# Editing a minibinder against shikimate kinase

The starting design is a helical minibinder of 68 residues that rests its first and third helices against a shikimate kinase from Bacillaceae. All structures and binding outcomes here are computed, not measured.

Target sequence: MEKNIVLIGFMGVGKSTIGRTLAEKLAKSYVDLDEEIEKDFDLPVTQIFQTFGERIFRDHERKLIQKVVQKGGQVVSLGGGAFVQEDIRDLCLATGLVVYLHMPWESWTERLDLIMESRPVLHNKSLEDIKELFEERQQLYKHHHMVIDVANQDVDTIVNNILGELNKHA

Starting binder: SEAEEWALAHKLLDHMLARLRKMGASEEELERRGQEQLEKFKEAKGVAEGILNVIDMFLDWKAALEAQ

A model of the two together, with the target as the first chain:
Amino acid sequence: MEKNIVLIGFMGVGKSTIGRTLAEKLAKSYVDLDEEIEKDFDLPVTQIFQTFGERIFRDHERKLIQKVVQKGGQVVSLGGGAFVQEDIRDLCLATGLVVYLHMPWESWTERLDLIMESRPVLHNKSLEDIKELFEERQQLYKHHHMVIDVANQDVDTIVNNILGELNKHA
Amino acid sequence: SEAEEWALAHKLLDHMLARLRKMGASEEELERRGQEQLEKFKEAKGVAEGILNVIDMFLDWKAALEAQ
Repeated sequence: MEKNIVLIGFMGVGKSTIGRTLAEKLAKSYVDLDEEIEKDFDLPVTQIFQTFGERIFRDHERKLIQKVVQKGGQVVSLGGGAFVQEDIRDLCLATGLVVYLHMPWESWTERLDLIMESRPVLHNKSLEDIKELFEERQQLYKHHHMVIDVANQDVDTIVNNILGELNKHA
Repeated sequence: SEAEEWALAHKLLDHMLARLRKMGASEEELERRGQEQLEKFKEAKGVAEGILNVIDMFLDWKAALEAQ
């Protein structure tokens, strides 16, 4: 079974756009895990959390990731909280190629207005709270197979960098 | 409350059965699937299991309908 390419990174770094473009260039299917969960529940992620709670969301997320791993051969973007779960993290590292899409804090904050529009979870947090979350996630993302800097680059350049790194490991 | 949580599970079941109806599931099969889920609610260790069982039922049946 061909390994999945698993994209990780903080919210707002462009996982979905980069993932779709990468999958197209590799002639592979693209899976956004949050979008698949939304299709399953027929609800946006925020409404799934509000209606059913985080535990139900995370339990379903875990089941879906198992199916994605069994299928293989896709480009997969993980939702923001999936990699926090140790069993999911270990599974992705053992079965797939984990690509960390890295953006420095300063570059990330330049995008903050756009990110806030699509990420209600940030609305009641101070900038200091958001930075703490960012730094916590950066420690978590040290668990990867490769890292690609995405700051101040267009999607095509980022994807070509990923393709270059993939060829080094072929 | 627990009663409100189980009401939510029942609403989810009705919603998923309606989705299957739109995809062409027969009324007989919808009734069978619905009754199976109601029995699974009785056996579930908590409402979370009941809710996830409903999602699993929907996905299994959706896959069967798409394979036809």

On binder helix 1, L8, L12 and M16 cover the target's T51, F52 and F41, while H15 hydrogen-bonds to target D42 and R19 to the backbone of target K39 and D40. On helix 3, A48, I51, L52, I55 and L59 lie across a patch that includes target I56, F41 and D40, and binder D56 forms a salt bridge with target K63.

Each step edits the parent, meaning the best binder so far, and is judged against it.

## Step 1

What happens to binding when the binder carries L12→N + L52→I + I55→M + L59→V?

Predicted binding deteriorates sharply, and the variant has no reliable placement. Polar asparagine replaces a leucine touching target F52, while the other edits reshape helix 3 where it meets target D40, F41, I56, D59 and H60. Either change could spoil the fit.

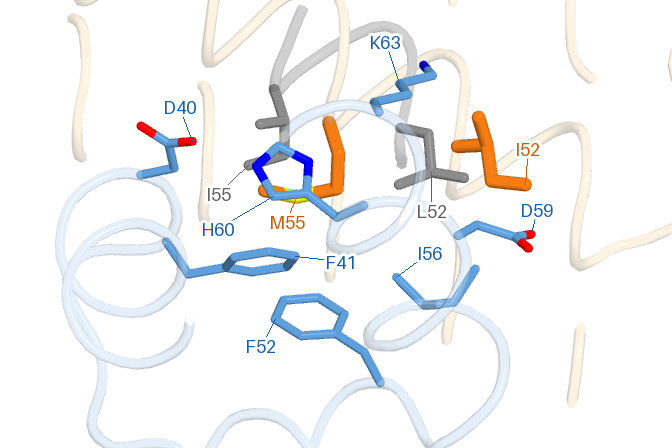
L52→I and I55→M near target D40, F41, I56 and H60, with old side chains gray, new ones orange and target residues blue. Dashes in these pictures mark polar contacts in a single prediction; the text counts only contacts that most of the models share.

## Step 2

Does L8→S + L12→H + I51→L + L59→V strengthen, weaken or preserve binding?

It weakens it greatly, by this estimate. The parent's L8, L12 and I51 all touch target F52. Making that greasy cover more polar is a plausible cause, though no trustworthy pose emerges to confirm it.

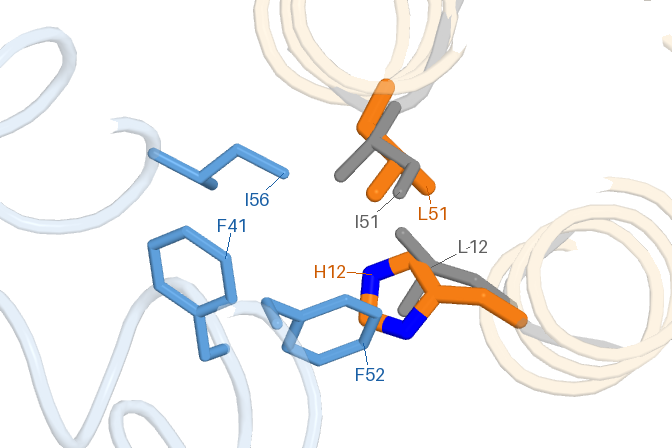
I51→L and L12→H, laid onto the parent's pose beside target F41, F52 and I56.

## Step 3

How does R19→Y + D56→P fare against the parent?

It fares far worse in the prediction, with no dependable pose. Binder R19 had bonded to the backbone of target K39 and D40, and D56 had paired with target K63. Proline cannot form that salt bridge and tends to break helices, which makes it a suspect.

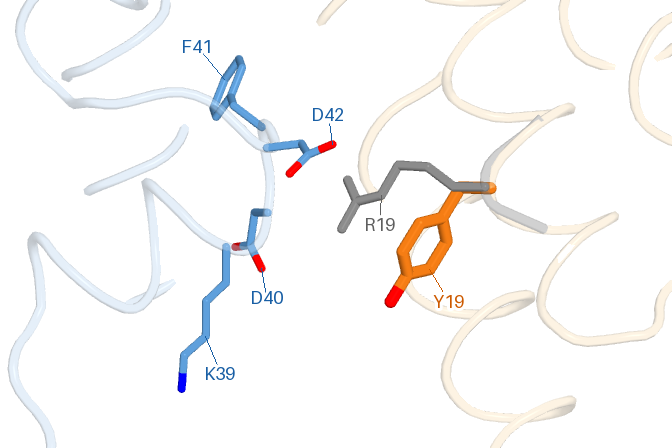
R19→Y, overlaid on the parent's pose near target K39, D40, F41 and D42.

## Step 4

Does the L12→F + R19→Y + A48→G + L52→I variant bind more tightly than the parent?

No; predicted binding is much weaker. The edits alter residues touching target F52, I56 and the stretch around D40, and the new contacts are uncertain. Glycine may loosen helix 3, but no single edit can be blamed.

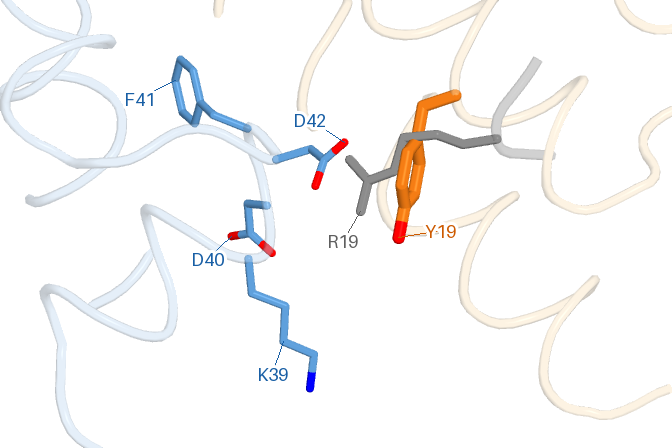
R19→Y beside target K39, D40, F41 and D42.

## Step 5

If only improvements are kept, does L8→F + M16→Y + A48→S + L59→V qualify?

It doesn't; computed binding falls steeply. The parent uses these positions to touch target T51, F52, F41, I56 and D40. The variant cannot be placed with confidence, so the contacts leave the cause open.

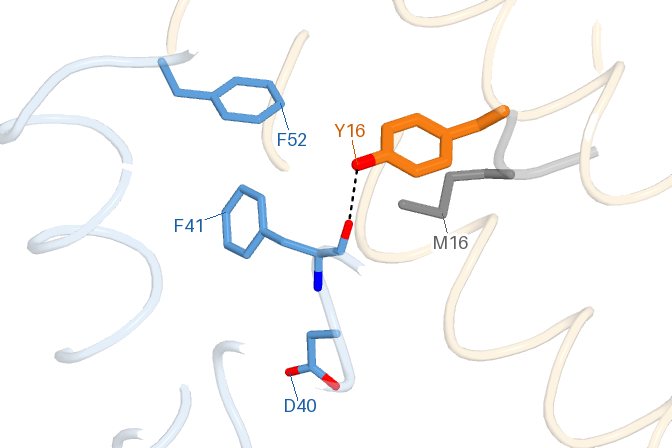
M16→Y beside target D40, F41 and F52.

## Step 6

What does R19→E alone do to binding?

Binding probably deteriorates a great deal, and no clear pose remains. The binder's arginine had bonded to the backbone of target K39 and D40 and rested on D42. Glutamate brings a negative charge to this acidic stretch, so repulsion is a likely explanation.

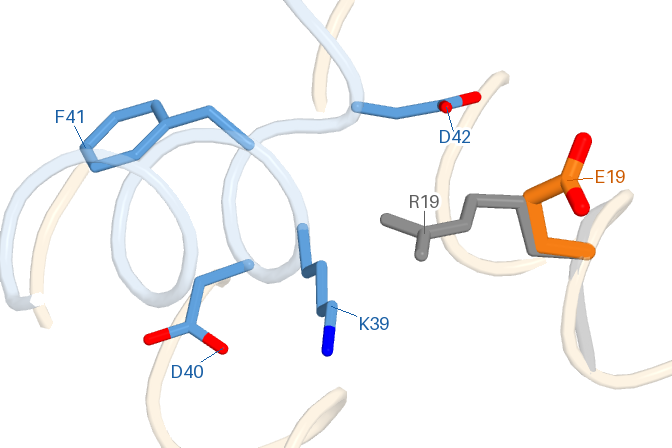
R19→E, laid onto the parent's pose near target K39, D40, F41 and D42.

## Step 7

Is R19→Y on its own likely to strengthen, weaken or preserve binding?

It strengthens it greatly, by this estimate, and the variant becomes the parent. Tyrosine keeps the hydrogen bond to the backbone of target K39, and the pose shifts. Binder K11 now reaches target F52, and L12 adds target F41 and I56. In exchange, binder L8 leaves target T51, A48 leaves target I56, and H15 loses its bond to target D42.

The gain may come from better burial of the target's hydrophobic patch. It also suggests that the losses in steps 3 and 4 depend on the accompanying edits.

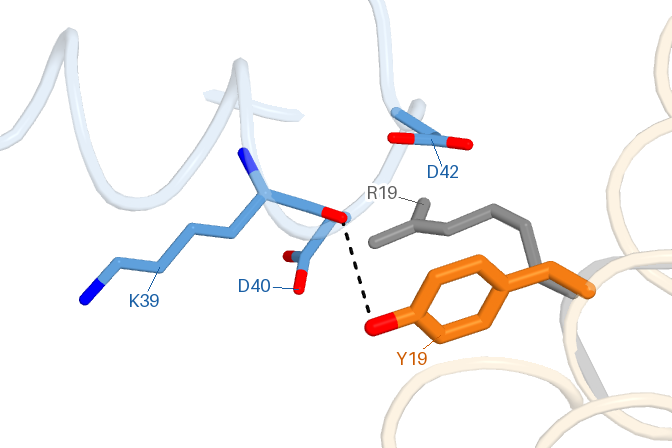
R19→Y near target K39, D40 and D42, with the old binder laid onto the new pose.

## Step 8

How does E5→M + K11→R compare with the parent?

It is predicted to fare far worse, with no settled pose. Binder E5 has no steady target contact, while K11 lies against target F52. Arginine keeps the charge but may fit that ring differently, or losing E5 may unsettle the helix; the contacts do not decide.

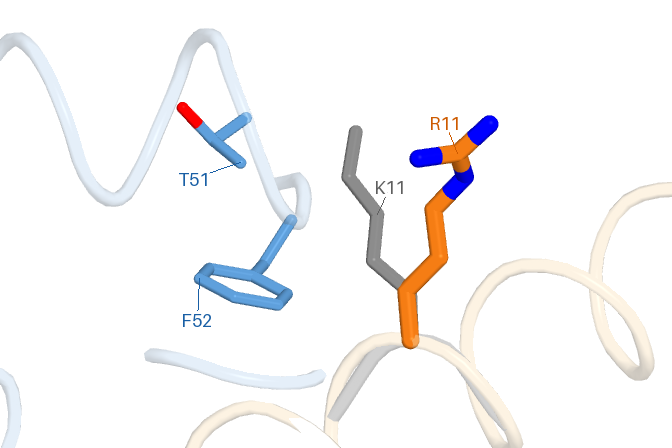
K11→R, overlaid on the parent's pose beside target T51 and F52.

## Step 9

Does L20→A + A48→S make the binder hold more tightly?

No; modelled binding is much weaker and the placement uncertain. Binder L20 makes no lasting target contact and A48 only grazes target R55, so the interface explains little. Shortening L20 might weaken the binder's own core.

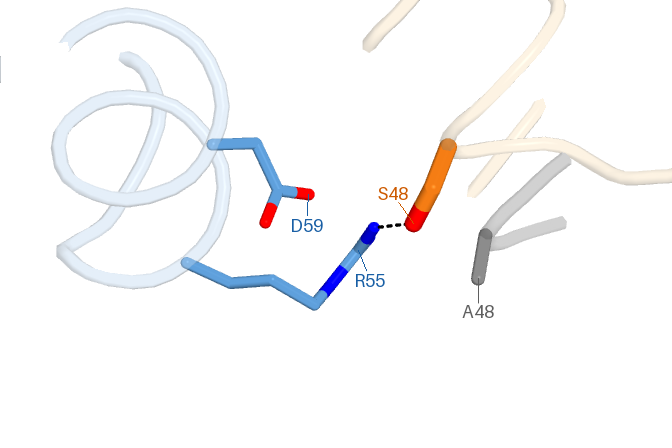
A48→S near target R55 and D59.

## Step 10

With room only for better binders, does L59→Q earn a place?

It doesn't; predicted binding goes down. The binder's leucine lies against target H60, K63 and K67. Glutamine still touches K67 and hydrogen-bonds to target D40 and H60, but leaves K63. Binder D56 also stops packing against that lysine, while binder K62 gains packing on target D40. The new hydrogen bonds apparently do not repay the lost nonpolar contact.

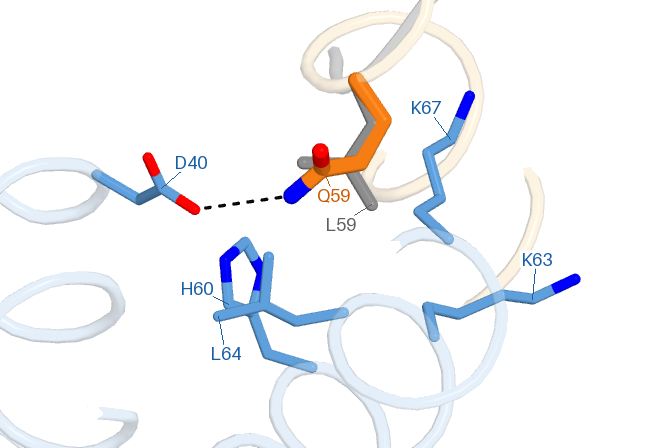
L59→Q among target D40, H60, K63, L64 and K67.

## Step 11

What happens to binding with E5→W + I55→A + F58→Q + K62→H?

It is expected to deteriorate severely, and no reliable pose appears. In the parent, I55 sits on target D59, H60 and K63, F58 covers target D40 and H60, and K62 pairs with D40. Removing bulk and charge together probably strips helix 3 of much of its grip.

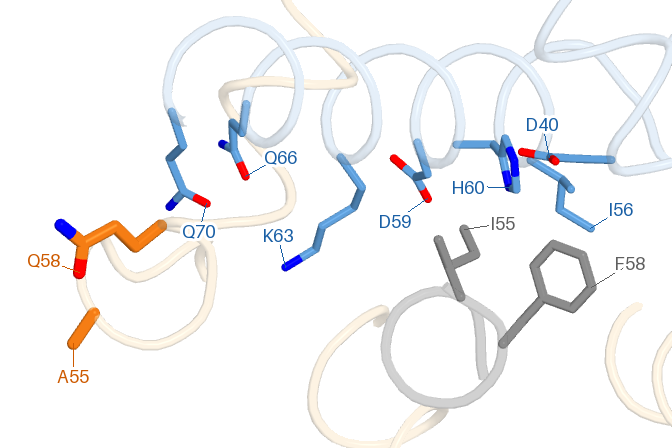
I55→A and F58→Q, laid onto the parent's pose near target D40, D59, H60 and K63.

## Step 12

What is the best estimate for Y19→F + A63→E: stronger, weaker or unchanged binding?

Stronger, by this estimate, and both edits carry forward. Phenylalanine gives up the backbone hydrogen bond but rests against target K39 and D40, so the hydroxyl seems dispensable. Binder E63 forms a salt bridge with target K67, where alanine had no steady contact. That bridge is a plausible source of the gain, although neither edit is tested alone.

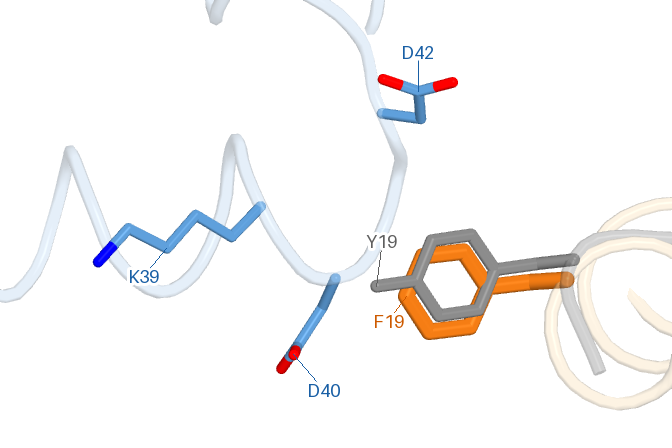
Y19→F beside target K39, D40 and D42.

## Step 13

How does L8→E + F58→L + L59→K + E63→Y fare?

Far worse than the parent, as modelled, with no convincing pose. The edits put a charge beside target F52, shrink the cover over target D40 and H60, bring lysine toward target K63 and K67, and remove the bridge to K67. Any of these could contribute.

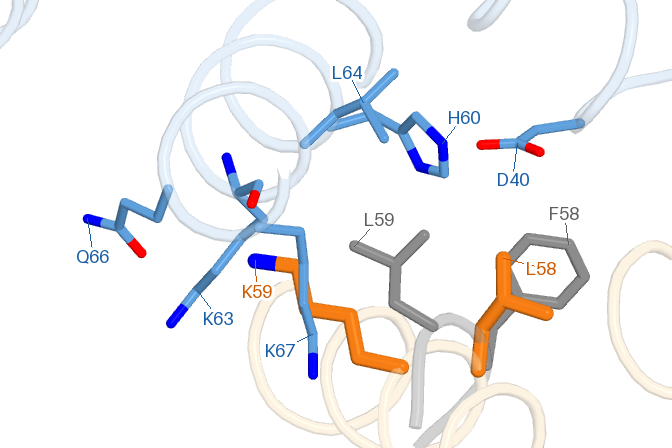
L59→K and F58→L, overlaid on the parent's pose near target D40, H60, K63 and K67.

## Step 14

Is binding tighter with H15→V + L52→Y + I55→L + F58→K?

No; it is predicted to be far weaker. Binder V15 still touches target F41 and F52, but loses histidine's bond to the F41 backbone and its contact with target L43. Binder K58 pairs with target D40 but leaves H60, and Y52 bonds to target K63 but leaves D59. Binder L55 keeps isoleucine's partners, and K62 gains a bridge to target E36. The added polar links seem a poor trade for the lost close fit.

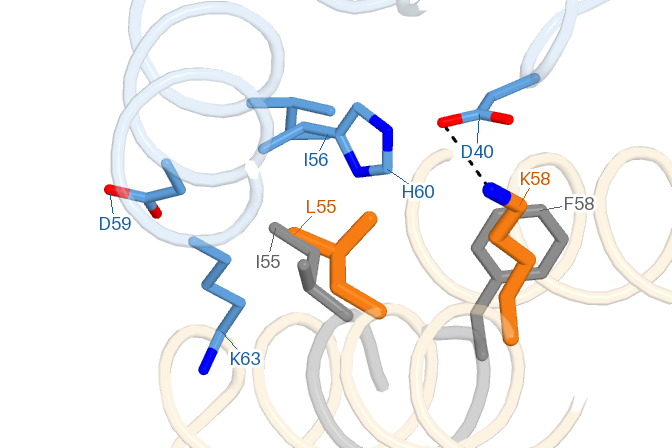
I55→L and F58→K near target D40, D59, H60 and K63.

## Step 15

Does M16→F + L65→F qualify as an improvement worth keeping?

It doesn't; computed binding drops sharply and the pose becomes unclear. Binder M16 touches target F41, while L65 has no steady partner on the target. Either ring might disturb the fit or the fold, but the contacts do not show which.

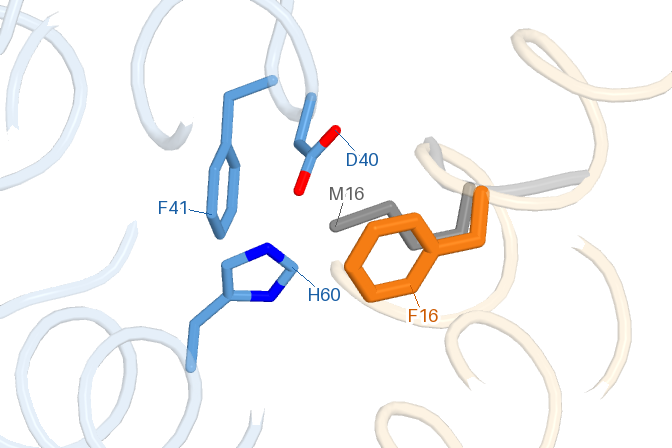
M16→F, laid onto the parent's pose beside target D40, F41 and H60.

## Step 16

What happens to binding when the binder carries I51→V?

Predicted binding stays about level, and the parent is retained. Valine touches target I56 just as isoleucine does, suggesting that the extra carbon adds little here.

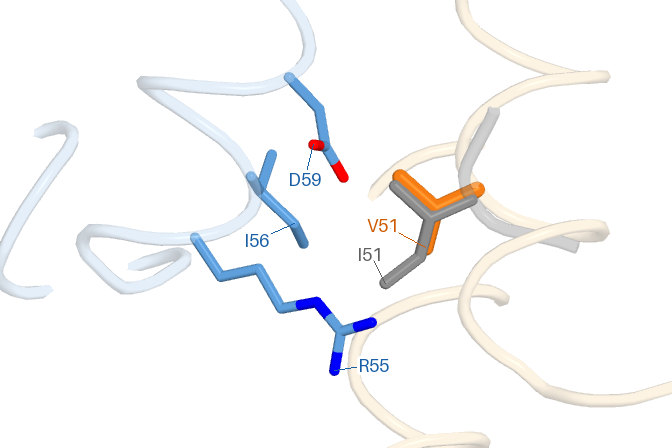
I51→V near target R55, I56 and D59.

## Step 17

Does F19→R + E31→R + A48→Q + L52→E strengthen, weaken or preserve binding?

It strengthens it, by this estimate, and all four edits enter the parent. Binder R19 bonds to the backbone of target K39 and D40 and lies along D40, F41 and D42. Binder Q48 hydrogen-bonds to target R55 and D59, where alanine hardly reached. Binder E52 keeps leucine's contact with target K63 and pairs with target R62, despite sitting near the like charge of target D59.

Elsewhere, binder K62 gains packing on target D40, K22 loses its bridge to target D42, and R31 on helix 2 makes no steady contact. Better polar matching probably helps, but the credit belongs to the set.

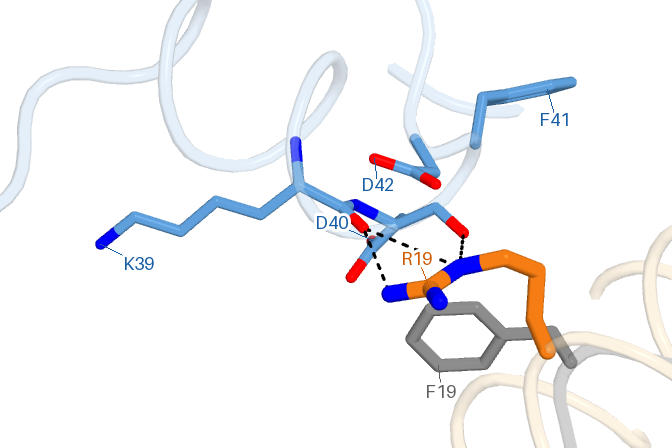
F19→R beside target K39, D40, F41 and D42.

## Step 18

How does M16→Y + R19→Q fare against the parent?

About equally in the prediction, so the parent stays. Binder Y16 keeps target F41 and adds packing and a hydrogen bond with target H60, which binder L59 no longer touches. Binder Q19 loses the backbone bonds and retains only target F41, while K22 regains its bridge to target D42. Gains and losses may cancel.

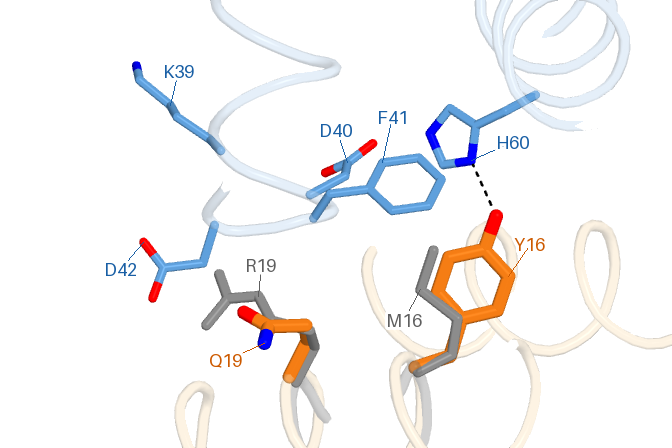
R19→Q and M16→Y near target K39, D40, F41, D42 and H60.

## What this target wants

The best design comes from step 17 and is predicted to bind far better than the start, with a confidently modelled interface. Its net edits are E31→R + A48→Q + L52→E + A63→E, since position 19 returns to arginine by way of tyrosine and phenylalanine.

Final binder: SEAEEWALAHKLLDHMLARLRKMGASEEELRRRGQEQLEKFKEAKGVQEGIENVIDMFLDWKEALEAQ

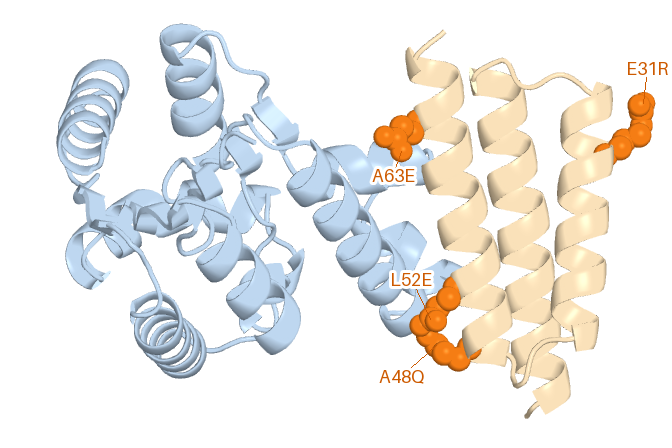
The whole final complex, with the target pale blue, the binder pale orange and side chains that differ from the start as orange spheres.

The predictions favor a nonpolar cover over target F41, F52 and I56, supplied by binder L8, L12, M16 and I51, with K11 alongside and H15 bonding to the F41 backbone. Valine also serves at position 51. Along helix 3, they favor hydrophobic I55, F58 and L59 around target H60, though only L59 is tested alone.

Around that center, they favor matched polar partners: binder Q48 for target R55 and D59, E52 for target R62, D56 for target K63, D60 and E63 for target K67, and K62 for target D40. Binder position 19 accepts arginine, an aromatic ring or, alongside Y16, glutamine, and its best occupant appears to depend on the rest of the design.

The clearest things to avoid are glutamate at binder position 19 and glutamine at 59. Combined edits also argue, less directly, against polar residues at 8 and 12 and against proline or glycine in helix 3. Here, new hydrogen bonds and salt bridges tend to accompany better predicted binding when the existing packing largely survives.